The surface this antibody Fv covered, on a bacterial lipocalin-like domain-containing protein, was pieced together from strands, loops and a little helix. Aspartates and glutamates lay scattered across it, among leucines, valines, a methionine and a few aromatic rings.

Target sequence: MEHLVQTKIKPFVGKWSILEMEAWDREYVNMEVPGYFSFNKDGRGSFQFGLVRGEMDCRLENVGGKARIEFSWEGQDELDPVNGRGWAVIEDEELRGRIFLHLGDDSGFRATRS

Starting design: VH: QVQLQESGPGLVKPSETLSLTCTVSGFSVSDNMLHWVRQAPGKGLEWLGVIRHVTSAIYNTPFTSRLTISVDTSKNQFSLKLSSVTAADTAVYYCARNWLRAFAHWGQGTLVTVSS VL: EIVLTQSPDFQSVTPKEKVTITCRASQSIGLLLHWYQQKPDQSPKLLIKHARTLESGIPSRFSGSGSGTDFTLTINSLEAEDAATYYCQQSEDLLRTFGQGTKLEIK

The two are predicted to dock like this:
Amino acid sequence: MEHLVQTKIKPFVGKWSILEMEAWDREYVNMEVPGYFSFNKDGRGSFQFGLVRGEMDCRLENVGGKARIEFSWEGQDELDPVNGRGWAVIEDEELRGRIFLHLGDDSGFRATRS
Amino acid sequence: QVQLQESGPGLVKPSETLSLTCTVSGFSVSDNMLHWVRQAPGKGLEWLGVIRHVTSAIYNTPFTSRLTISVDTSKNQFSLKLSSVTAADTAVYYCARNWLRAFAHWGQGTLVTVSS
Amino acid sequence: EIVLTQSPDFQSVTPKEKVTITCRASQSIGLLLHWYQQKPDQSPKLLIKHARTLESGIPSRFSGSGSGTDFTLTINSLEAEDAATYYCQQSEDLLRTFGQGTKLEIK
């Protein structure tokens, strides 16, 4: 079980409301639900922005001396499976990172605690 | 890296069956919604149908009795068969990949002429 | 069936002009409207997805706007290479439909 780093993942735990994405405007991001990333203590999580909804499997890494949450994810739209990866750091009390759709779009994002 | 390529006979006789194959790379046909679209010379784009989950196909209403879309997972290909063709079926045929409900990836197209 | 009606069918345009093309849907489709460019003897190319989102690699002179039933594609300084036919397409319904097309020619 990947829970050995639960206390180190704690700064990321909770729901984060998406403020902005590079690839999509705010109306798209919030078209179905308010766009979000949510991380659980157990290293799982979920997100949704626009048509993209996924379940995350998270790992904590140290990149350049800074804690970075990294994840793979899978989801679907219209029963069409989609999957990818991403990462985020906490800077200036914001969640900032990048999400990648496998063989598709990628985008930076910023989010704030809900 | 995502690529689609149509192949098949360029000439089909009236009343026969038009048969085309789309070979894909960079993704699996079993994991994607895969579409056929055609364009008669000098005309607009016409959506023909989609296949989902290998065996779940939905066809545009005028084609429900004549059109079959199927998948060959071992070759990473999907196919179109259109029976009882007429000159009105002369068109460029495209395969396309659905991505977040848009057609971001298209094949190059193949012209099929229906002529005696 | 969701019918998409484009306007105009044809437009003769001068380089550097601002050009607008409209697409009207027979019922609300939210943001699920996409724009394609097609040059002679080429496959359609996705320009704008989800009404307003520019596809990667597409020049910033292209933009999309609208929601619901009324949508617009804008070219903000036409270049000669933009001579093409433009199609809107909806994906609100599993049964996809295209507009009839708008042909742009350079004077």

All structures and outcomes here were computed rather than measured, and real binding may differ. Residues are numbered sequentially along each chain, with the binder's marked heavy or light. Each candidate was made from the best so far, the working design. At first that was the starting Fv, which had no reliable placement on the target, and so no contacts to read.

The first candidate combined light His50Val and Thr53Ile in CDR-L2. This variant was predicted to bind less tightly than the working design. Both mutations traded polar groups for hydrocarbon, but the placement stayed uncertain and offered no explanation.

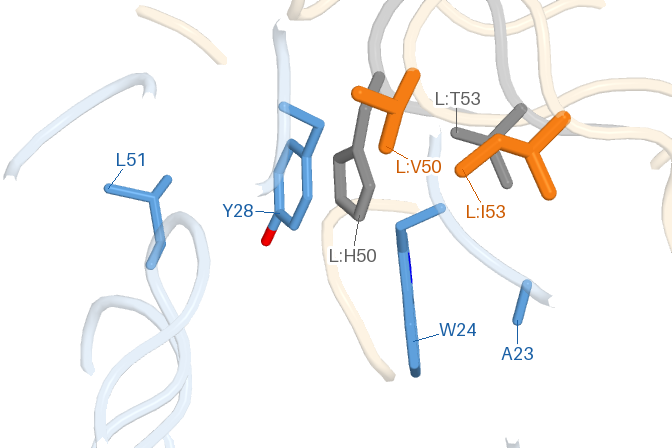
Light His50Val and Thr53Ile, with old side chains in gray, new ones in orange, and target residues including Trp24, Tyr28 and Leu51 in blue. Dashes in these pictures mark polar contacts in a single prediction; some don't hold up in repeat predictions, and the text doesn't count them.

Next came heavy Arg101Asn in CDR-H3 with light Ser91Gln in CDR-L3. Once these were made, the modelled interaction was undermined. No clear pose emerged, though losing a positive charge might be costly against an acidic target.

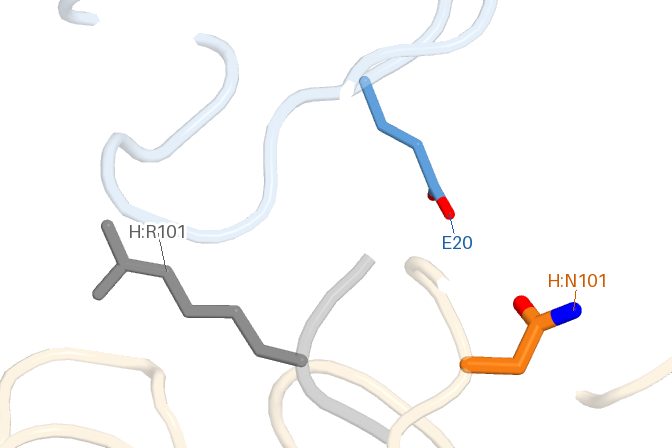
Heavy Arg101Asn with target Glu20, the old binder laid onto the new pose.

Heavy Asn32Ala in CDR-H1 was paired with heavy Arg101Tyr. The pair weakened predicted binding. The Fv remained unplaced, and the lost charge was again only a possible cause.

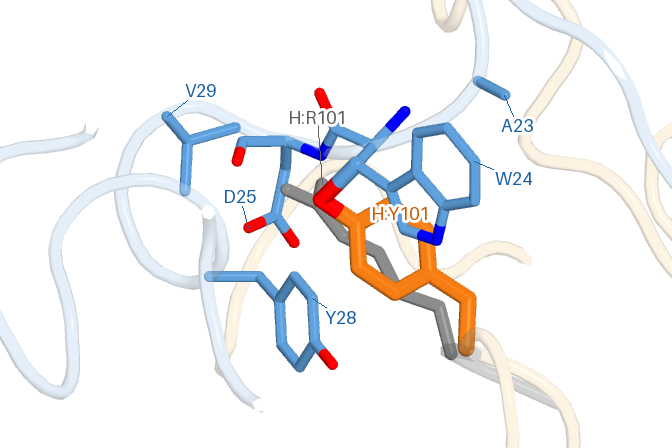
Heavy Arg101Tyr with target Trp24, Asp25 and Tyr28, the old binder laid onto the new pose.

Heavy Trp99Leu, Leu100Phe and Arg101Lys rewrote a stretch of CDR-H3. Carrying them, the binder was expected to bind worse than the working design. Lysine kept the charge, so side-chain shape may also have mattered, although there were no trustworthy contacts to check.

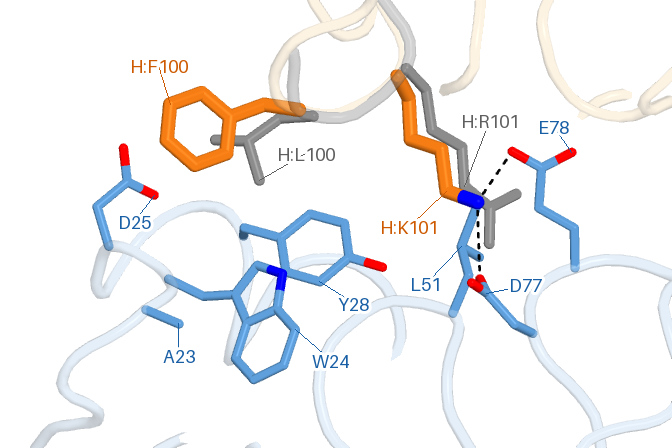
Heavy Leu100Phe and Arg101Lys with target Tyr28, Leu51, Asp77 and Glu78, the old binder laid onto the new pose.

Another candidate joined heavy Asn32His and Met33Trp in CDR-H1 to light Leu94Arg in CDR-L3. It was computed to bind less tightly. All three side chains grew, but without a settled pose, crowding was only a guess.

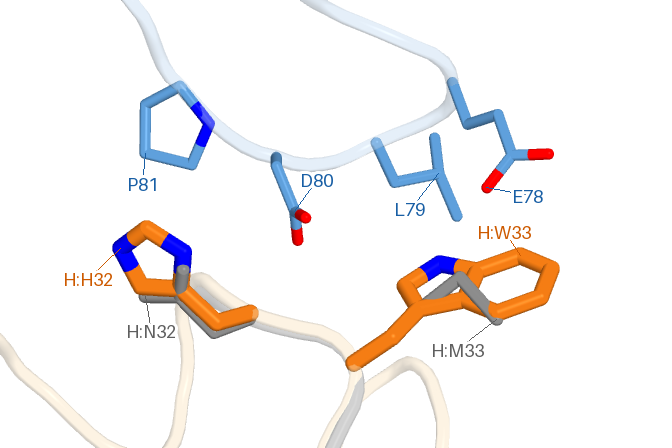
Heavy Met33Trp and Asn32His with target Glu78 through Pro81, the old binder laid onto the new pose.

Heavy Phe27Tyr added a hydroxyl to CDR-H1, while light Leu31Arg put a charge in CDR-L1. With both in place, the predicted interaction suffered. The pose stayed unresolved, and extra positive charge was evidently no guarantee of improvement.

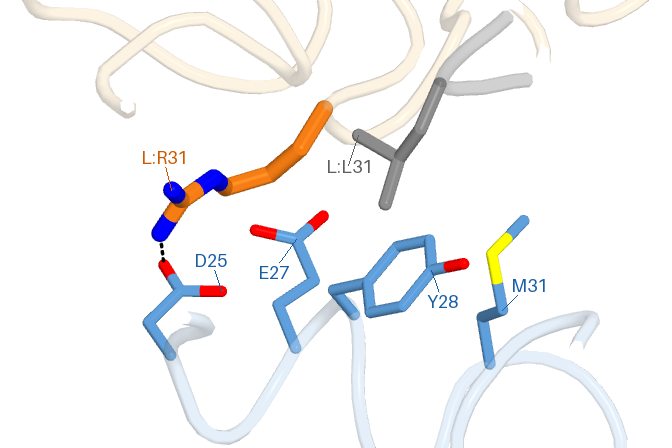
Light Leu31Arg with target Asp25, Glu27, Tyr28 and Met31.

Heavy Asn32Gln and Arg101Tyr were then tried with light Leu31Val. The set weakened modelled binding, with no dependable contacts to say why. The starting Fv remained the working design.

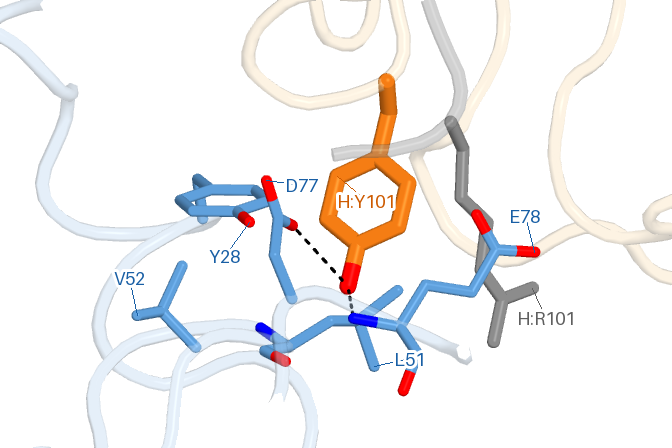
Heavy Arg101Tyr with target Tyr28, Leu51, Val52, Asp77 and Glu78.

The next candidate brought together heavy Asn32Tyr, heavy Arg52Met in CDR-H2 and light Arg52Lys in CDR-L2. Carrying these, the binder was predicted to bind far better, and it became the working design.

It also took a definite pose. Heavy Tyr32 rested against target Asp80 and Pro81, heavy Met52 lay on target Leu79, and light Lys52 formed salt bridges with target Asp25 and Glu27. Aromatic rings often sit well on proline, and methionine probably suited a leucine neighbour better than charged arginine had. Since the mutations arrived together, none could claim the gain alone.

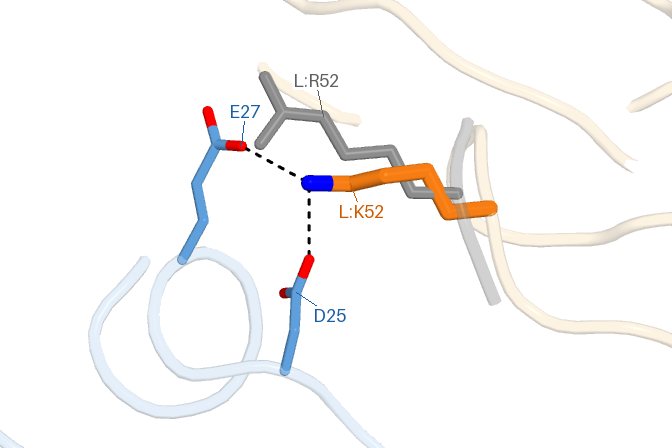
Light Arg52Lys with target Asp25 and Glu27.

Heavy Asn98His in CDR-H3 came with light Leu32Ile in CDR-L1. The asparagine had grazed target Glu78 and Asp80, and the leucine had leaned on target Met31 and Leu51. This variant was expected to bind less tightly than the working design.

Heavy His98 hydrogen-bonded to both acids, and further hydrogen bonds linked heavy His53 to the backbone of target Leu79 and the backbone of heavy Leu100 to target Asp77. However, light Ile32 kept only target Met31, and heavy Arg101 lost its packing and salt bridge with target Asp77. Those losses may have outweighed the new bonds.

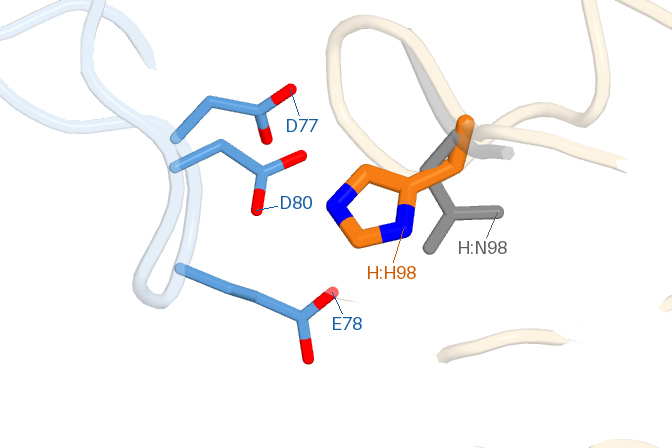
Heavy Asn98His with target Asp77, Glu78 and Asp80.

Heavy Leu100Val and light Leu31Ile altered two leucines. The first had touched target Val52, Asp77 and Leu101, and the second target Glu27, Tyr28 and Met31. Once both were changed, the modelled interaction was badly undermined and the pose became uncertain. Branching closer to the backbone may have spoiled the fit at either site, even with hydrophobic character preserved.

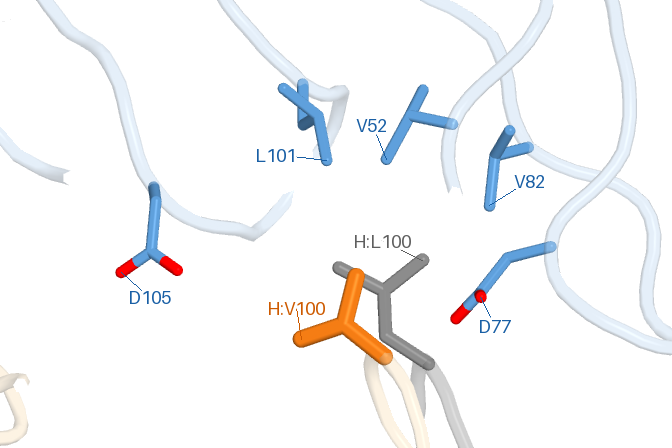
Heavy Leu100Val with target Val52, Asp77, Val82 and Leu101.

Heavy Leu100Asn was combined with light Lys49Arg and Ser91Phe. Besides the leucine's packing, these sites had supplied a salt bridge from the framework lysine to target Asp105 and a glancing contact from the serine to target Glu78. The trio greatly weakened predicted binding, leaving no reliable pose. A polar amide among hydrophobic neighbours was one plausible cause, and a bulky ring in serine's place another.

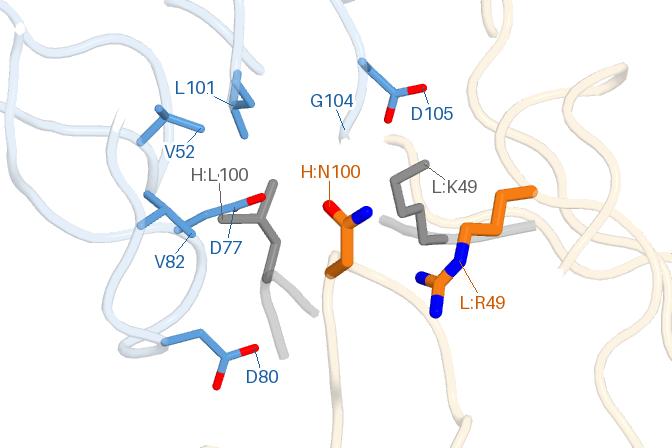
Heavy Leu100Asn and light Lys49Arg with target Val52, Asp77, Leu101 and Asp105.

Light Leu31His, Lys52His and Leu94Asn followed. The old residues had, respectively, covered the patch around target Tyr28, paired with target Asp25 and Glu27, and brushed target Glu78. With these mutations, the binder was computed to bind far worse and could not be placed with confidence. Histidine is mostly neutral at physiological pH, so it probably could not replace lysine's salt bridges, though the leucines may have been missed too.

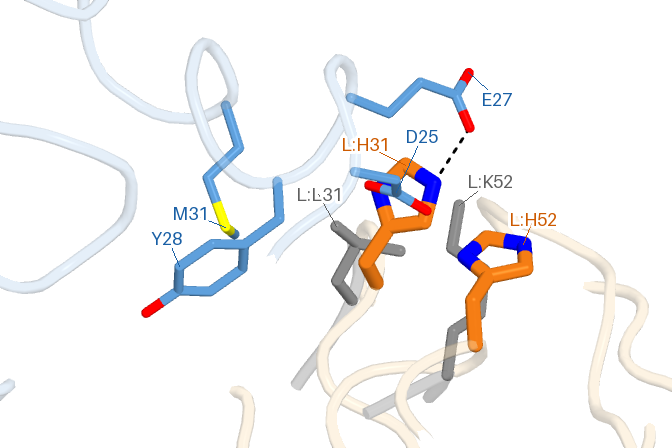
Light Leu31His and Lys52His with target Asp25, Glu27, Tyr28 and Met31.

Heavy Met52Thr was paired with heavy Arg101Ser. The methionine had covered target Leu79, while the arginine had lain along target Leu51, Asp77 and Glu78, holding Asp77 through a salt bridge and a backbone hydrogen bond. The variant was predicted to bind much less tightly. Its pose was unresolved, and the short replacements likely lacked the reach for those contacts.

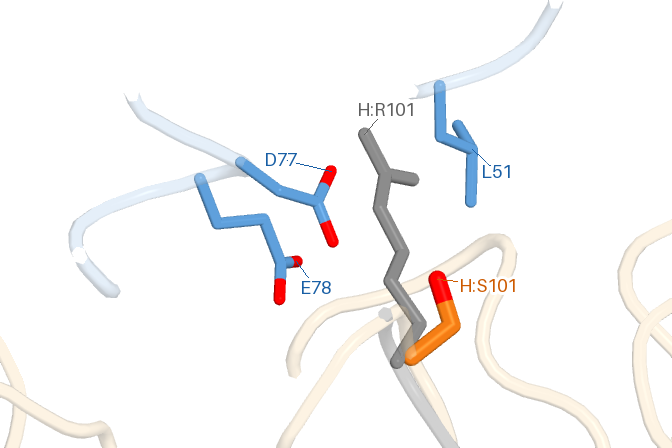
Heavy Arg101Ser with target Leu51, Asp77 and Glu78, the variant laid onto the earlier design's pose.

Heavy His53Met and Arg101Asn changed a CDR-H2 residue resting on target Leu79 and that same arginine. Once they were made, the expected interaction fell away sharply, along with any clear placement. The result fitted a need for arginine beside target Asp77, without isolating it.

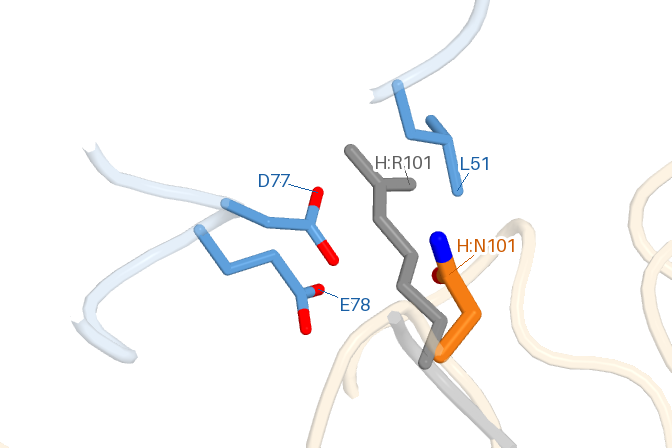
Heavy Arg101Asn with target Leu51, Asp77 and Glu78, the variant laid onto the earlier design's pose.

Heavy Met33Arg came with light His50Ile and Thr53Val. The methionine had spanned target Glu78, Leu79 and Asp80, with a backbone hydrogen bond to Asp80. The histidine had pressed against target Tyr28 and Leu51, and the threonine had just reached target Trp24. Together the mutations greatly weakened modelled binding. No firm pose survived, perhaps because arginine and isoleucine could not reproduce the packing of an uncharged chain and a flat ring.

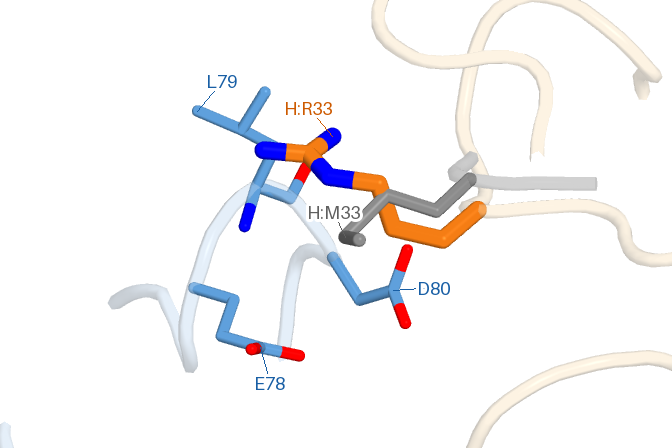
Heavy Met33Arg with target Glu78, Leu79 and Asp80, the variant laid onto the earlier design's pose.

Heavy His53Asn and Leu100Met replaced the histidine on target Leu79 and the leucine against target Val52, Asp77 and Leu101. Carrying both, the binder was predicted to bind better than the working design, and both were kept.

Heavy Met100 retained target Val52 and Asp77 and exchanged Leu101 for Leu51 and Val82, while heavy Asn53 only skimmed target Leu79. Light Leu94 settled onto target Glu78, and heavy Arg101 gave up its backbone hydrogen bond but kept its salt bridge. Flexible methionine may have fitted the hydrophobic patch more fully, though it was never tested alone.

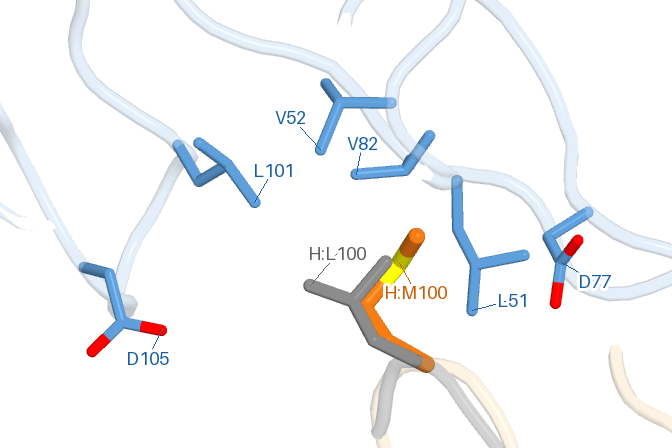
Heavy Leu100Met with target Leu51, Val52, Asp77 and Val82.

That candidate was the best overall, predicted to bind far better than the start, with moderate confidence in its interface. It carried heavy Asn32Tyr, Arg52Met, His53Asn and Leu100Met, plus light Arg52Lys.

Final design: VH: QVQLQESGPGLVKPSETLSLTCTVSGFSVSDYMLHWVRQAPGKGLEWLGVIMNVTSAIYNTPFTSRLTISVDTSKNQFSLKLSSVTAADTAVYYCARNWMRAFAHWGQGTLVTVSS VL: EIVLTQSPDFQSVTPKEKVTITCRASQSIGLLLHWYQQKPDQSPKLLIKHAKTLESGIPSRFSGSGSGTDFTLTINSLEAEDAATYYCQQSEDLLRTFGQGTKLEIK

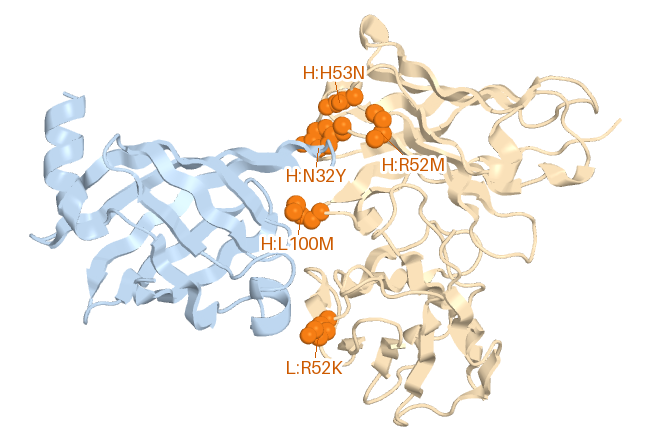
The whole final complex, with the target in pale blue, the binder in pale orange and side chains that differ from the start as orange spheres.

For this target, the predictions favored hydrophobic packing combined with well-placed positive charges. On the heavy chain, that meant Tyr32 on target Pro81, Met33 and Met52 around target Leu79, Trp99 on target Leu101, and a long, flexible Met100 against target Leu51, Val52 and Val82. Light Leu31, Leu32 and the ring of His50 covered target Tyr28, Met31 and Leu51. The target's acids met basic partners: heavy Arg101 for Asp77, light Arg96 for Glu78, light Lys49 for Asp105, and light Lys52 for Asp25 and Glu27.

Because mutations always came in groups, the cautions are tentative. The predictions disfavored candidates that replaced heavy Arg101 or light Leu31, put a short or polar side chain at heavy position 100, removed the charge at light position 52, or introduced arginine at packing sites such as heavy position 33. They also favored keeping existing salt bridges and packing over trading them for extra hydrogen bonds.